# Antibody variants against a Digenea TPR_REGION domain-containing protein

The target, a TPR_REGION domain-containing protein from Digenea (possibly one domain of it): RAAFYQNRAAAKENQRQYESAIEDCSLALSLTPHYLKALNRRAHLYEKLKKWDECLLDMTACCIFEKFKNADNIVFMDQVLKTIGQLKAQEERSKLLHELPSASFIRNYLR

The starting antibody Fv, numbered sequentially along each chain: VH: EVQLVESGGGLVQPGGSLRLSCAASGFTLNDYTIHWVRQSPGKGLEWVARIIPKYGDTRYADSVKGRFTISADTSKNTAYLQMNSLRAEDTAIYYCSRGYNTTTGSMAYWGQGTLVTVSS VL: DIQMTQSPILLSASVGDRVTITCRASQDISDYLAWYQQRTNGSPRLLIYSTDDLASGVPSRFSGSRSGTDFTLTISSLQPEDIADYYCQQRYGSSATFGAGTKVEIK

All structures and binding outcomes here are computed predictions, not measurements.

## Heavy asparagine 101 to threonine, light arginine 91 to glycine

The first mutant changes heavy asparagine 101 to threonine and light arginine 91 to glycine, one in each CDR3, and predicted affinity stays about the same. Asn101 gives up its hydrogen bond and packing with target His44, and Arg91 its salt bridge to target Asp72. Light Asp31 newly rests against target Lys37, which may partly compensate. The starting design remains the reference.

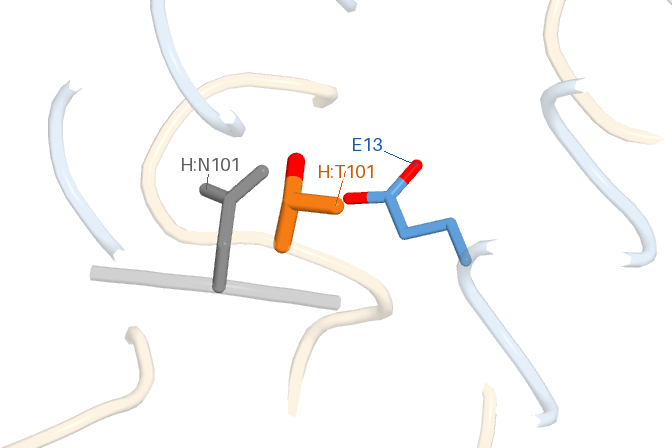
Heavy asparagine 101 to threonine near target Glu13, with the old binder laid onto the new pose: old side chain gray, new one orange, target residues blue. Dashes in these pictures mark polar contacts in a single prediction; some don't hold up in repeat predictions, and the text doesn't count them.

## Light aspartate 52 to glutamate

Changing light aspartate 52 to glutamate in CDR-L2 leaves the modelled interface about as good as before. Either carboxylate forms a salt bridge with target Lys37, whose flexible side chain presumably accommodates the extra methylene. Asp52 stays.

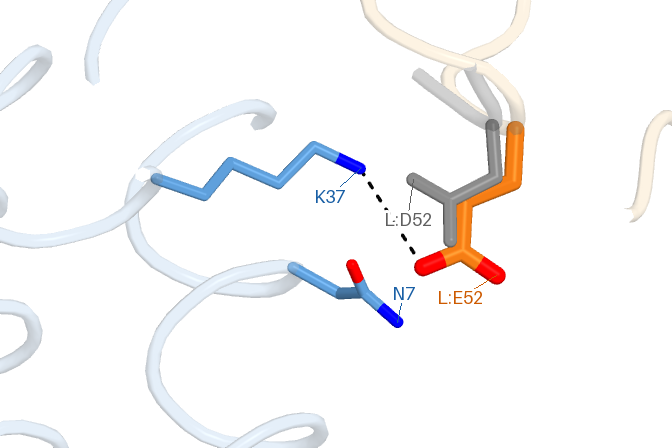
Light aspartate 52 to glutamate, with target Asn7 and Lys37.

## Light tyrosine 32 to serine

Light tyrosine 32 to serine, in CDR-L1, has no appreciable effect on predicted stability. The tyrosine hydrogen-bonds to and lies against target Glu66, whereas serine only grazes target Asn70. The contacts do not explain why this loss costs so little. The reference keeps Tyr32.

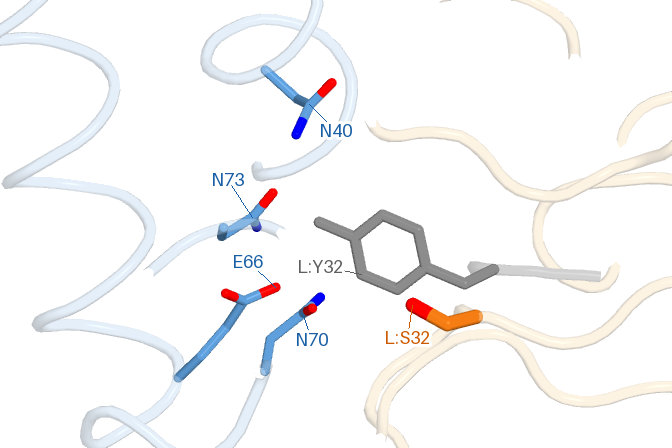
Light tyrosine 32 to serine, with target Asn40, Glu66, Asn70 and Asn73.

## Heavy glycine 99 to isoleucine

Heavy glycine 99 to isoleucine, at the base of CDR-H3, is predicted to stabilize the complex. Neither residue touches the target consistently, but the pose shifts. Heavy Tyr100 now packs and hydrogen-bonds with target Asn14, and heavy Thr102 bonds to target His44. Heavy Asn101 and Thr103 lose their packing against target His44 and Phe76, respectively.

A branched side chain restricts the backbone far more than glycine does, so the benefit plausibly comes through loop shape. This mutant becomes the reference.

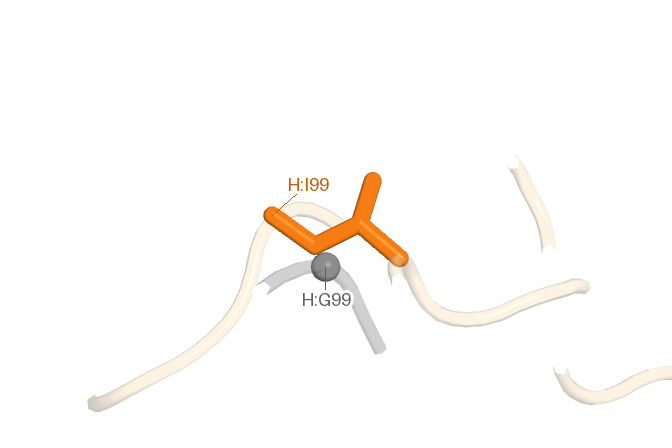
Heavy glycine 99 to isoleucine, with no target residue close enough to draw.

## Light serine 50 to phenylalanine, light tyrosine 92 to arginine

With light serine 50 changed to phenylalanine in CDR-L2 and light tyrosine 92 to arginine in CDR-L3, the modelled interface deteriorates. Phe50 keeps the backbone hydrogen bond to target Lys37 and adds packing there. Arg92 preserves the tyrosine's contacts with target Glu66, Lys69, Asn70 and Ala71, and adds a bond to the Lys69 backbone.

The added contacts do not explain the decline. A positive charge beside Lys69 could be costly, but the changes cannot be separated, and both are dropped.

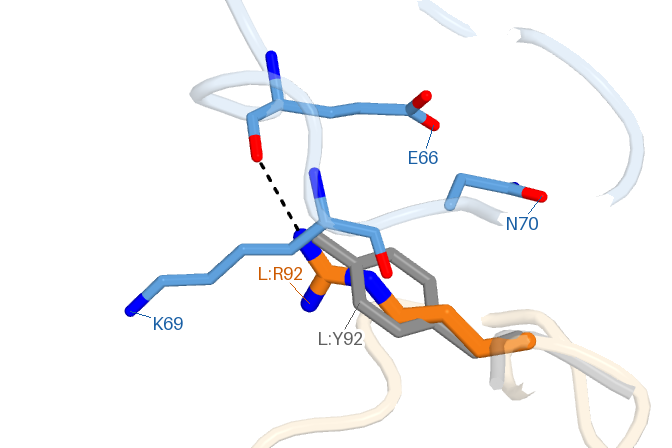
Light tyrosine 92 to arginine, with target Glu66, Lys69 and Asn70.

## Heavy tyrosine 100 to glutamate, light serine 50 to valine

Pairing heavy tyrosine 100 to glutamate with light serine 50 to valine is expected to reduce affinity. Glu100 loses the tyrosine's hold on target Asn14 and only brushes target Lys48. Nearby, heavy Thr102 loses its bond to target His44, and heavy Thr103 its contacts with target Glu13 and Arg41. Val50 keeps the backbone bond to target Lys37 and adds packing. The disturbance in CDR-H3 looks the likelier cause, though neither change is isolated. The reference stands.

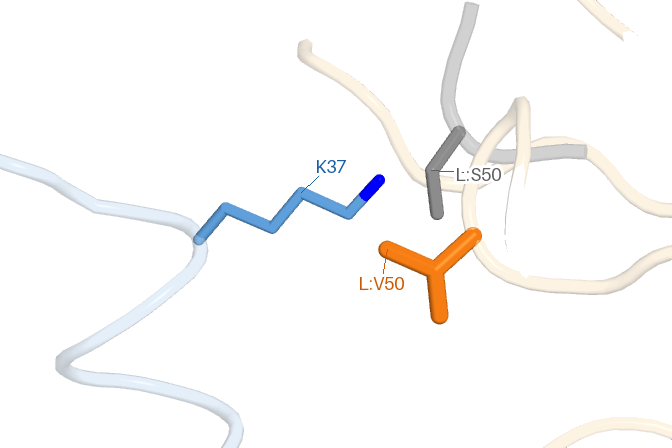
Light serine 50 to valine, with target Lys37.

## Heavy tyrosine 55 to arginine

In CDR-H2, heavy tyrosine 55 to arginine is predicted to destabilize the complex. Arginine still lies against target Gln79 and gains a salt bridge to target Asp78, while light Tyr92 loses its backbone bond to target Ala71. The new ion pair may not repay the cost of desolvating and ordering a long, charged side chain. Tyr55 is retained.

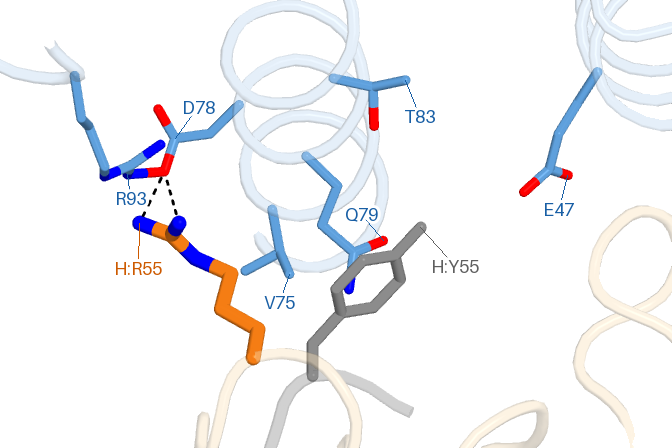
Heavy tyrosine 55 to arginine, with target residues including Val75, Asp78 and Gln79.

## Heavy tyrosine 100 to asparagine

Heavy tyrosine 100 to asparagine is expected to reduce affinity sharply. The tyrosine packs and hydrogen-bonds with target Asn14, but this mutant cannot be placed reliably, so it has no contacts to compare. Taken with the glutamate mutant, this suggests that a smaller polar group cannot replace the ring. The change is rejected.

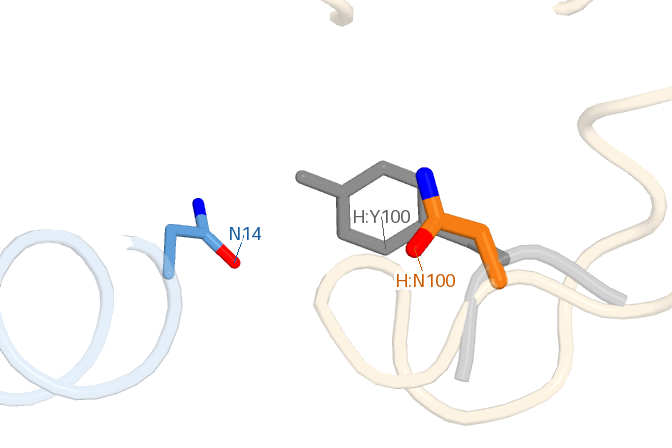
Heavy tyrosine 100 to asparagine near target Asn14, with the mutant laid onto the earlier pose.

## Heavy threonine 103 to valine

When heavy threonine 103 in CDR-H3 becomes valine, the modelled interface deteriorates. Threonine hydrogen-bonds to target Glu13 and lies against target Arg41 and His44. Valine, similar in shape but lacking the hydroxyl, merely touches Glu13 and His44, and heavy Tyr100 lets go of target Asn14. New hydrogen bonds form elsewhere, but this charged patch seems to prefer a polar residue. Thr103 stays.

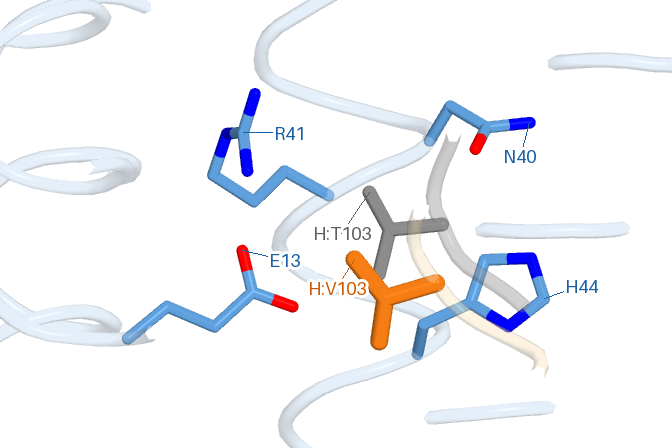
Heavy threonine 103 to valine, with target Glu13, Asn40, Arg41 and His44.

## Light aspartate 52 to tryptophan

Light aspartate 52 to tryptophan is predicted to destabilize the complex severely. The change removes the carboxylate that pairs with target Lys37, and no dependable pose emerges. Since glutamate is tolerated, lost charge, added bulk or both are probably responsible. The reference is unchanged.

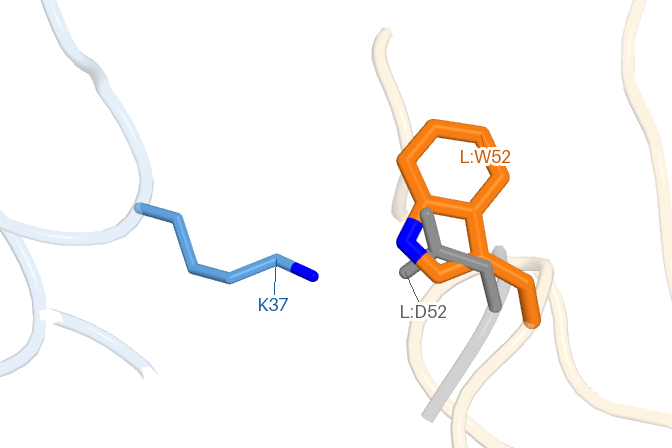
Light aspartate 52 to tryptophan, with target Lys37.

## Heavy threonine 33 to valine, light aspartate 53 to glutamate

Together, heavy threonine 33 to valine in CDR-H1 and light aspartate 53 to glutamate in CDR-L2 are expected to enhance affinity. Thr33 has no consistent partner, whereas Val33 settles against target Ala71 and Val75, a natural match for a nonpolar side chain. The salt bridge from light position 53 moves from target Lys37 to Arg41.

The pose also shifts. Heavy Asp31 reaches target Gln79 and Lys82, and heavy Ile52 meets Ala71, while heavy Tyr55 leaves Gln79 and heavy Tyr100 leaves target Asn14. Neither change can take sole credit, and both enter the reference.

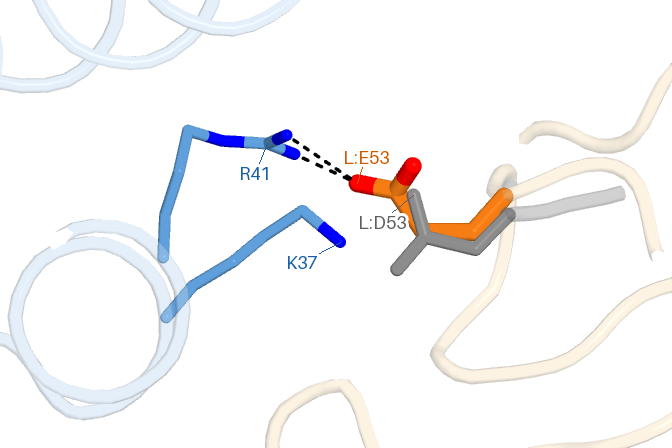
Light aspartate 53 to glutamate, with target Lys37 and Arg41 and the old binder laid onto the new pose.

## Heavy tyrosine 55 to phenylalanine

Changing heavy tyrosine 55 to phenylalanine is expected to reduce affinity. In the current reference, the tyrosine packs and hydrogen-bonds with target Asp78. Without the hydroxyl, the ring moves to target Gln79 and the pose shifts. Heavy Asp31 loses Gln79 and Lys82, and heavy Val33 loses target Ala71, although the light chain gains contacts. Since arginine also fares worse, ring and hydroxyl both appear useful. Tyr55 remains.

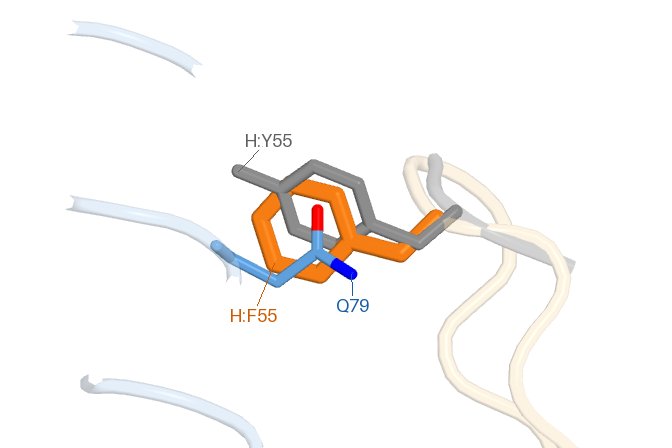
Heavy tyrosine 55 to phenylalanine, with target Gln79 and the old binder laid onto the new pose.

## Heavy threonine 103 to arginine

The modelled interface improves with heavy threonine 103 to arginine. The threonine now rests against target Phe76, while arginine reaches a salt bridge with target Glu13 and lies along target His44, despite the like charge of target Arg41 nearby. Heavy Val33 and Ile99 gain packing with target Asp72, though Val33 leaves target Val75 and heavy Asp31 loses its bridge to target Lys82. Unlike valine, arginine offers Glu13 a polar partner, which may explain the gain. Arg103 joins the reference.

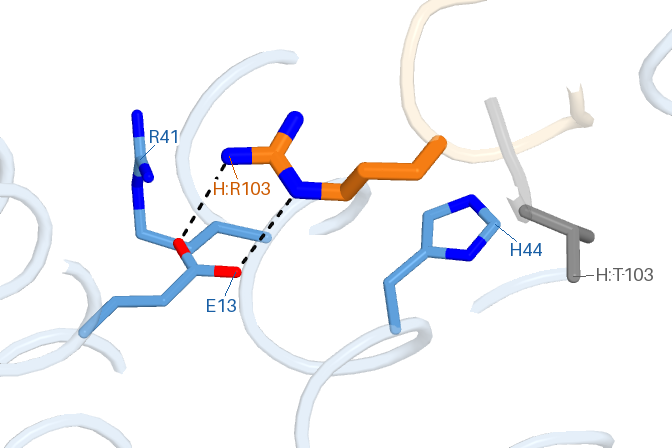
Heavy threonine 103 to arginine, with target Glu13, Arg41 and His44 and the old binder laid onto the new pose.

## Light aspartate 31 to glutamate

In CDR-L1, light aspartate 31 to glutamate is predicted to destabilize the complex. Both residues lean against target Lys37 without forming a salt bridge, and heavy Thr102 gains contact with target Asp72. Nothing in these contacts accounts for the decline. Light Asp31 is kept.

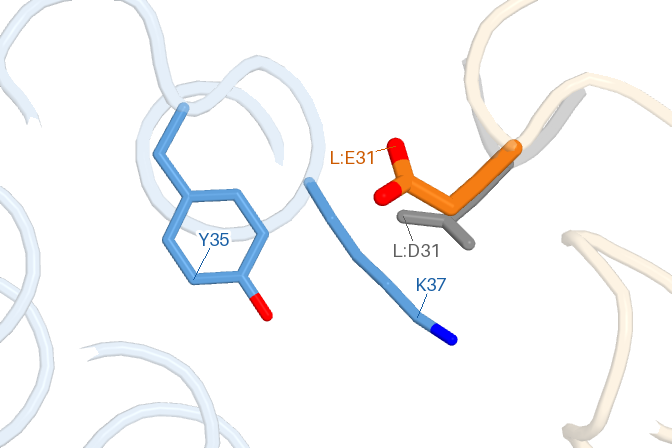
Light aspartate 31 to glutamate, with target Tyr35 and Lys37.

## Heavy arginine 103 to serine, heavy threonine 104 to glutamate

Heavy arginine 103 to serine and heavy threonine 104 to glutamate, adjacent in CDR-H3, are together predicted to stabilize the complex. Ser103 gives up the bridge to target Glu13 but also removes the charge beside target Arg41. It nestles against target His44, Glu47 and Lys48, with backbone hydrogen bonds to Glu47 and Lys48. Glu104 forms a salt bridge with Lys48, where threonine had no steady partner.

Heavy Asp31 regains target Lys82, and heavy Val33 and Tyr100 meet target Val75, while heavy Val33 and Ile99 leave target Asp72. A closer fit and better charge matching probably contribute, though the shares are unknown. The pair becomes the reference.

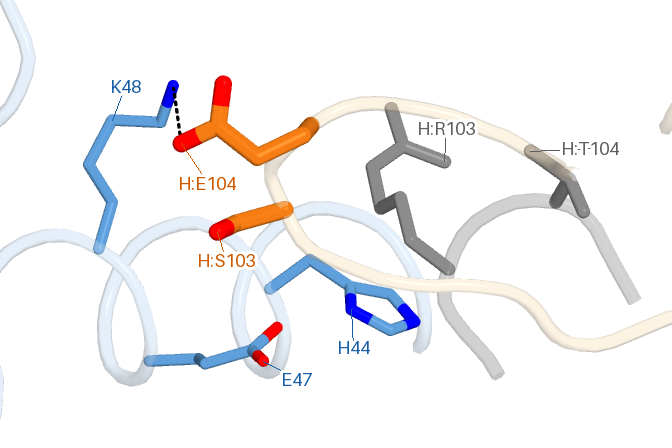
Heavy arginine 103 to serine and threonine 104 to glutamate, with target His44, Glu47 and Lys48 and the old binder laid onto the new pose.

## Heavy leucine 29 to isoleucine, heavy threonine 102 to proline

Combining heavy leucine 29 to isoleucine in CDR-H1 with heavy threonine 102 to proline in CDR-H3 is expected to reduce affinity. Position 29 has no steady target contact either way. Pro102 sits against target His44, which threonine only skims, but heavy Ser103 loses its packing there and heavy Tyr100 loses target Val75 and Phe76. Proline may distort the loop, although an indirect effect of Ile29 cannot be excluded. Neither change is kept.

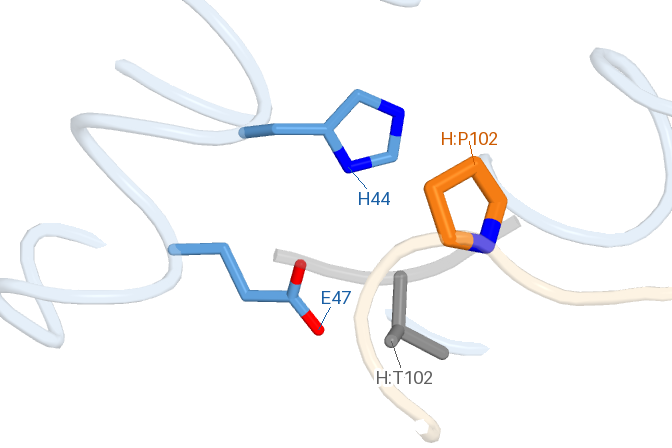
Heavy threonine 102 to proline, with target His44 and Glu47.

## What this target asks of a binder

The best design carries heavy Val33, Ile99, Ser103 and Glu104 with light Glu53. Its interface is confidently modelled, and its predicted binding is far better than that of the starting design.

Its sequence: VH: EVQLVESGGGLVQPGGSLRLSCAASGFTLNDYVIHWVRQSPGKGLEWVARIIPKYGDTRYADSVKGRFTISADTSKNTAYLQMNSLRAEDTAIYYCSRIYNTSEGSMAYWGQGTLVTVSS VL: DIQMTQSPILLSASVGDRVTITCRASQDISDYLAWYQQRTNGSPRLLIYSTDELASGVPSRFSGSRSGTDFTLTISSLQPEDIADYYCQQRYGSSATFGAGTKVEIK

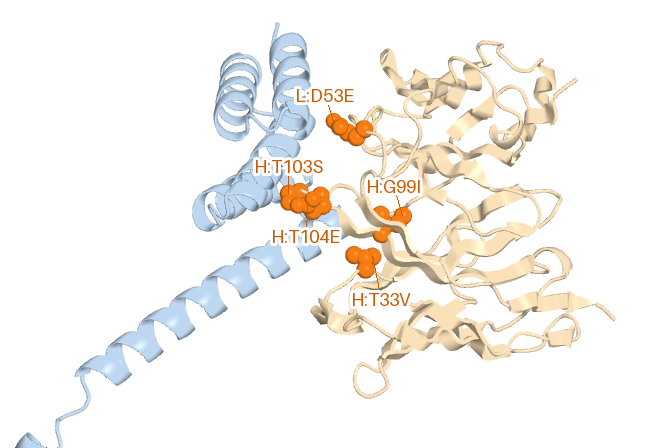
The final complex, with the target pale blue, the binder pale orange and side chains that differ from the start as orange spheres.

The predictions favor acidic side chains facing the target's basic helical residues: light Asp52 and Glu53 at Lys37, Glu53 also at Arg41, heavy Glu104 at Lys48 and heavy Asp31 at Lys82. In return, light Arg91 and heavy Lys54 pair with target Asp72 and Asp78, though Arg91 appears dispensable in the starting pose, as does light Tyr32.

Over target Ala71, Val75 and Phe76, the models favor nonpolar packing, supplied by heavy Val33, Ile52 and the ring of Tyr100. They also prefer tyrosine at heavy 55 beside target Asp78, a polar residue at heavy 103 near target His44, and isoleucine over glycine at heavy 99, probably to shape the loop.

The predictions argue most strongly against asparagine at heavy 100 and tryptophan at light 52. They also disfavor arginine or phenylalanine at heavy 55, valine at heavy 103 and glutamate at light 31. Hydrophobic residues at light 50 and proline at heavy 102 are suspect, but appear only in paired changes.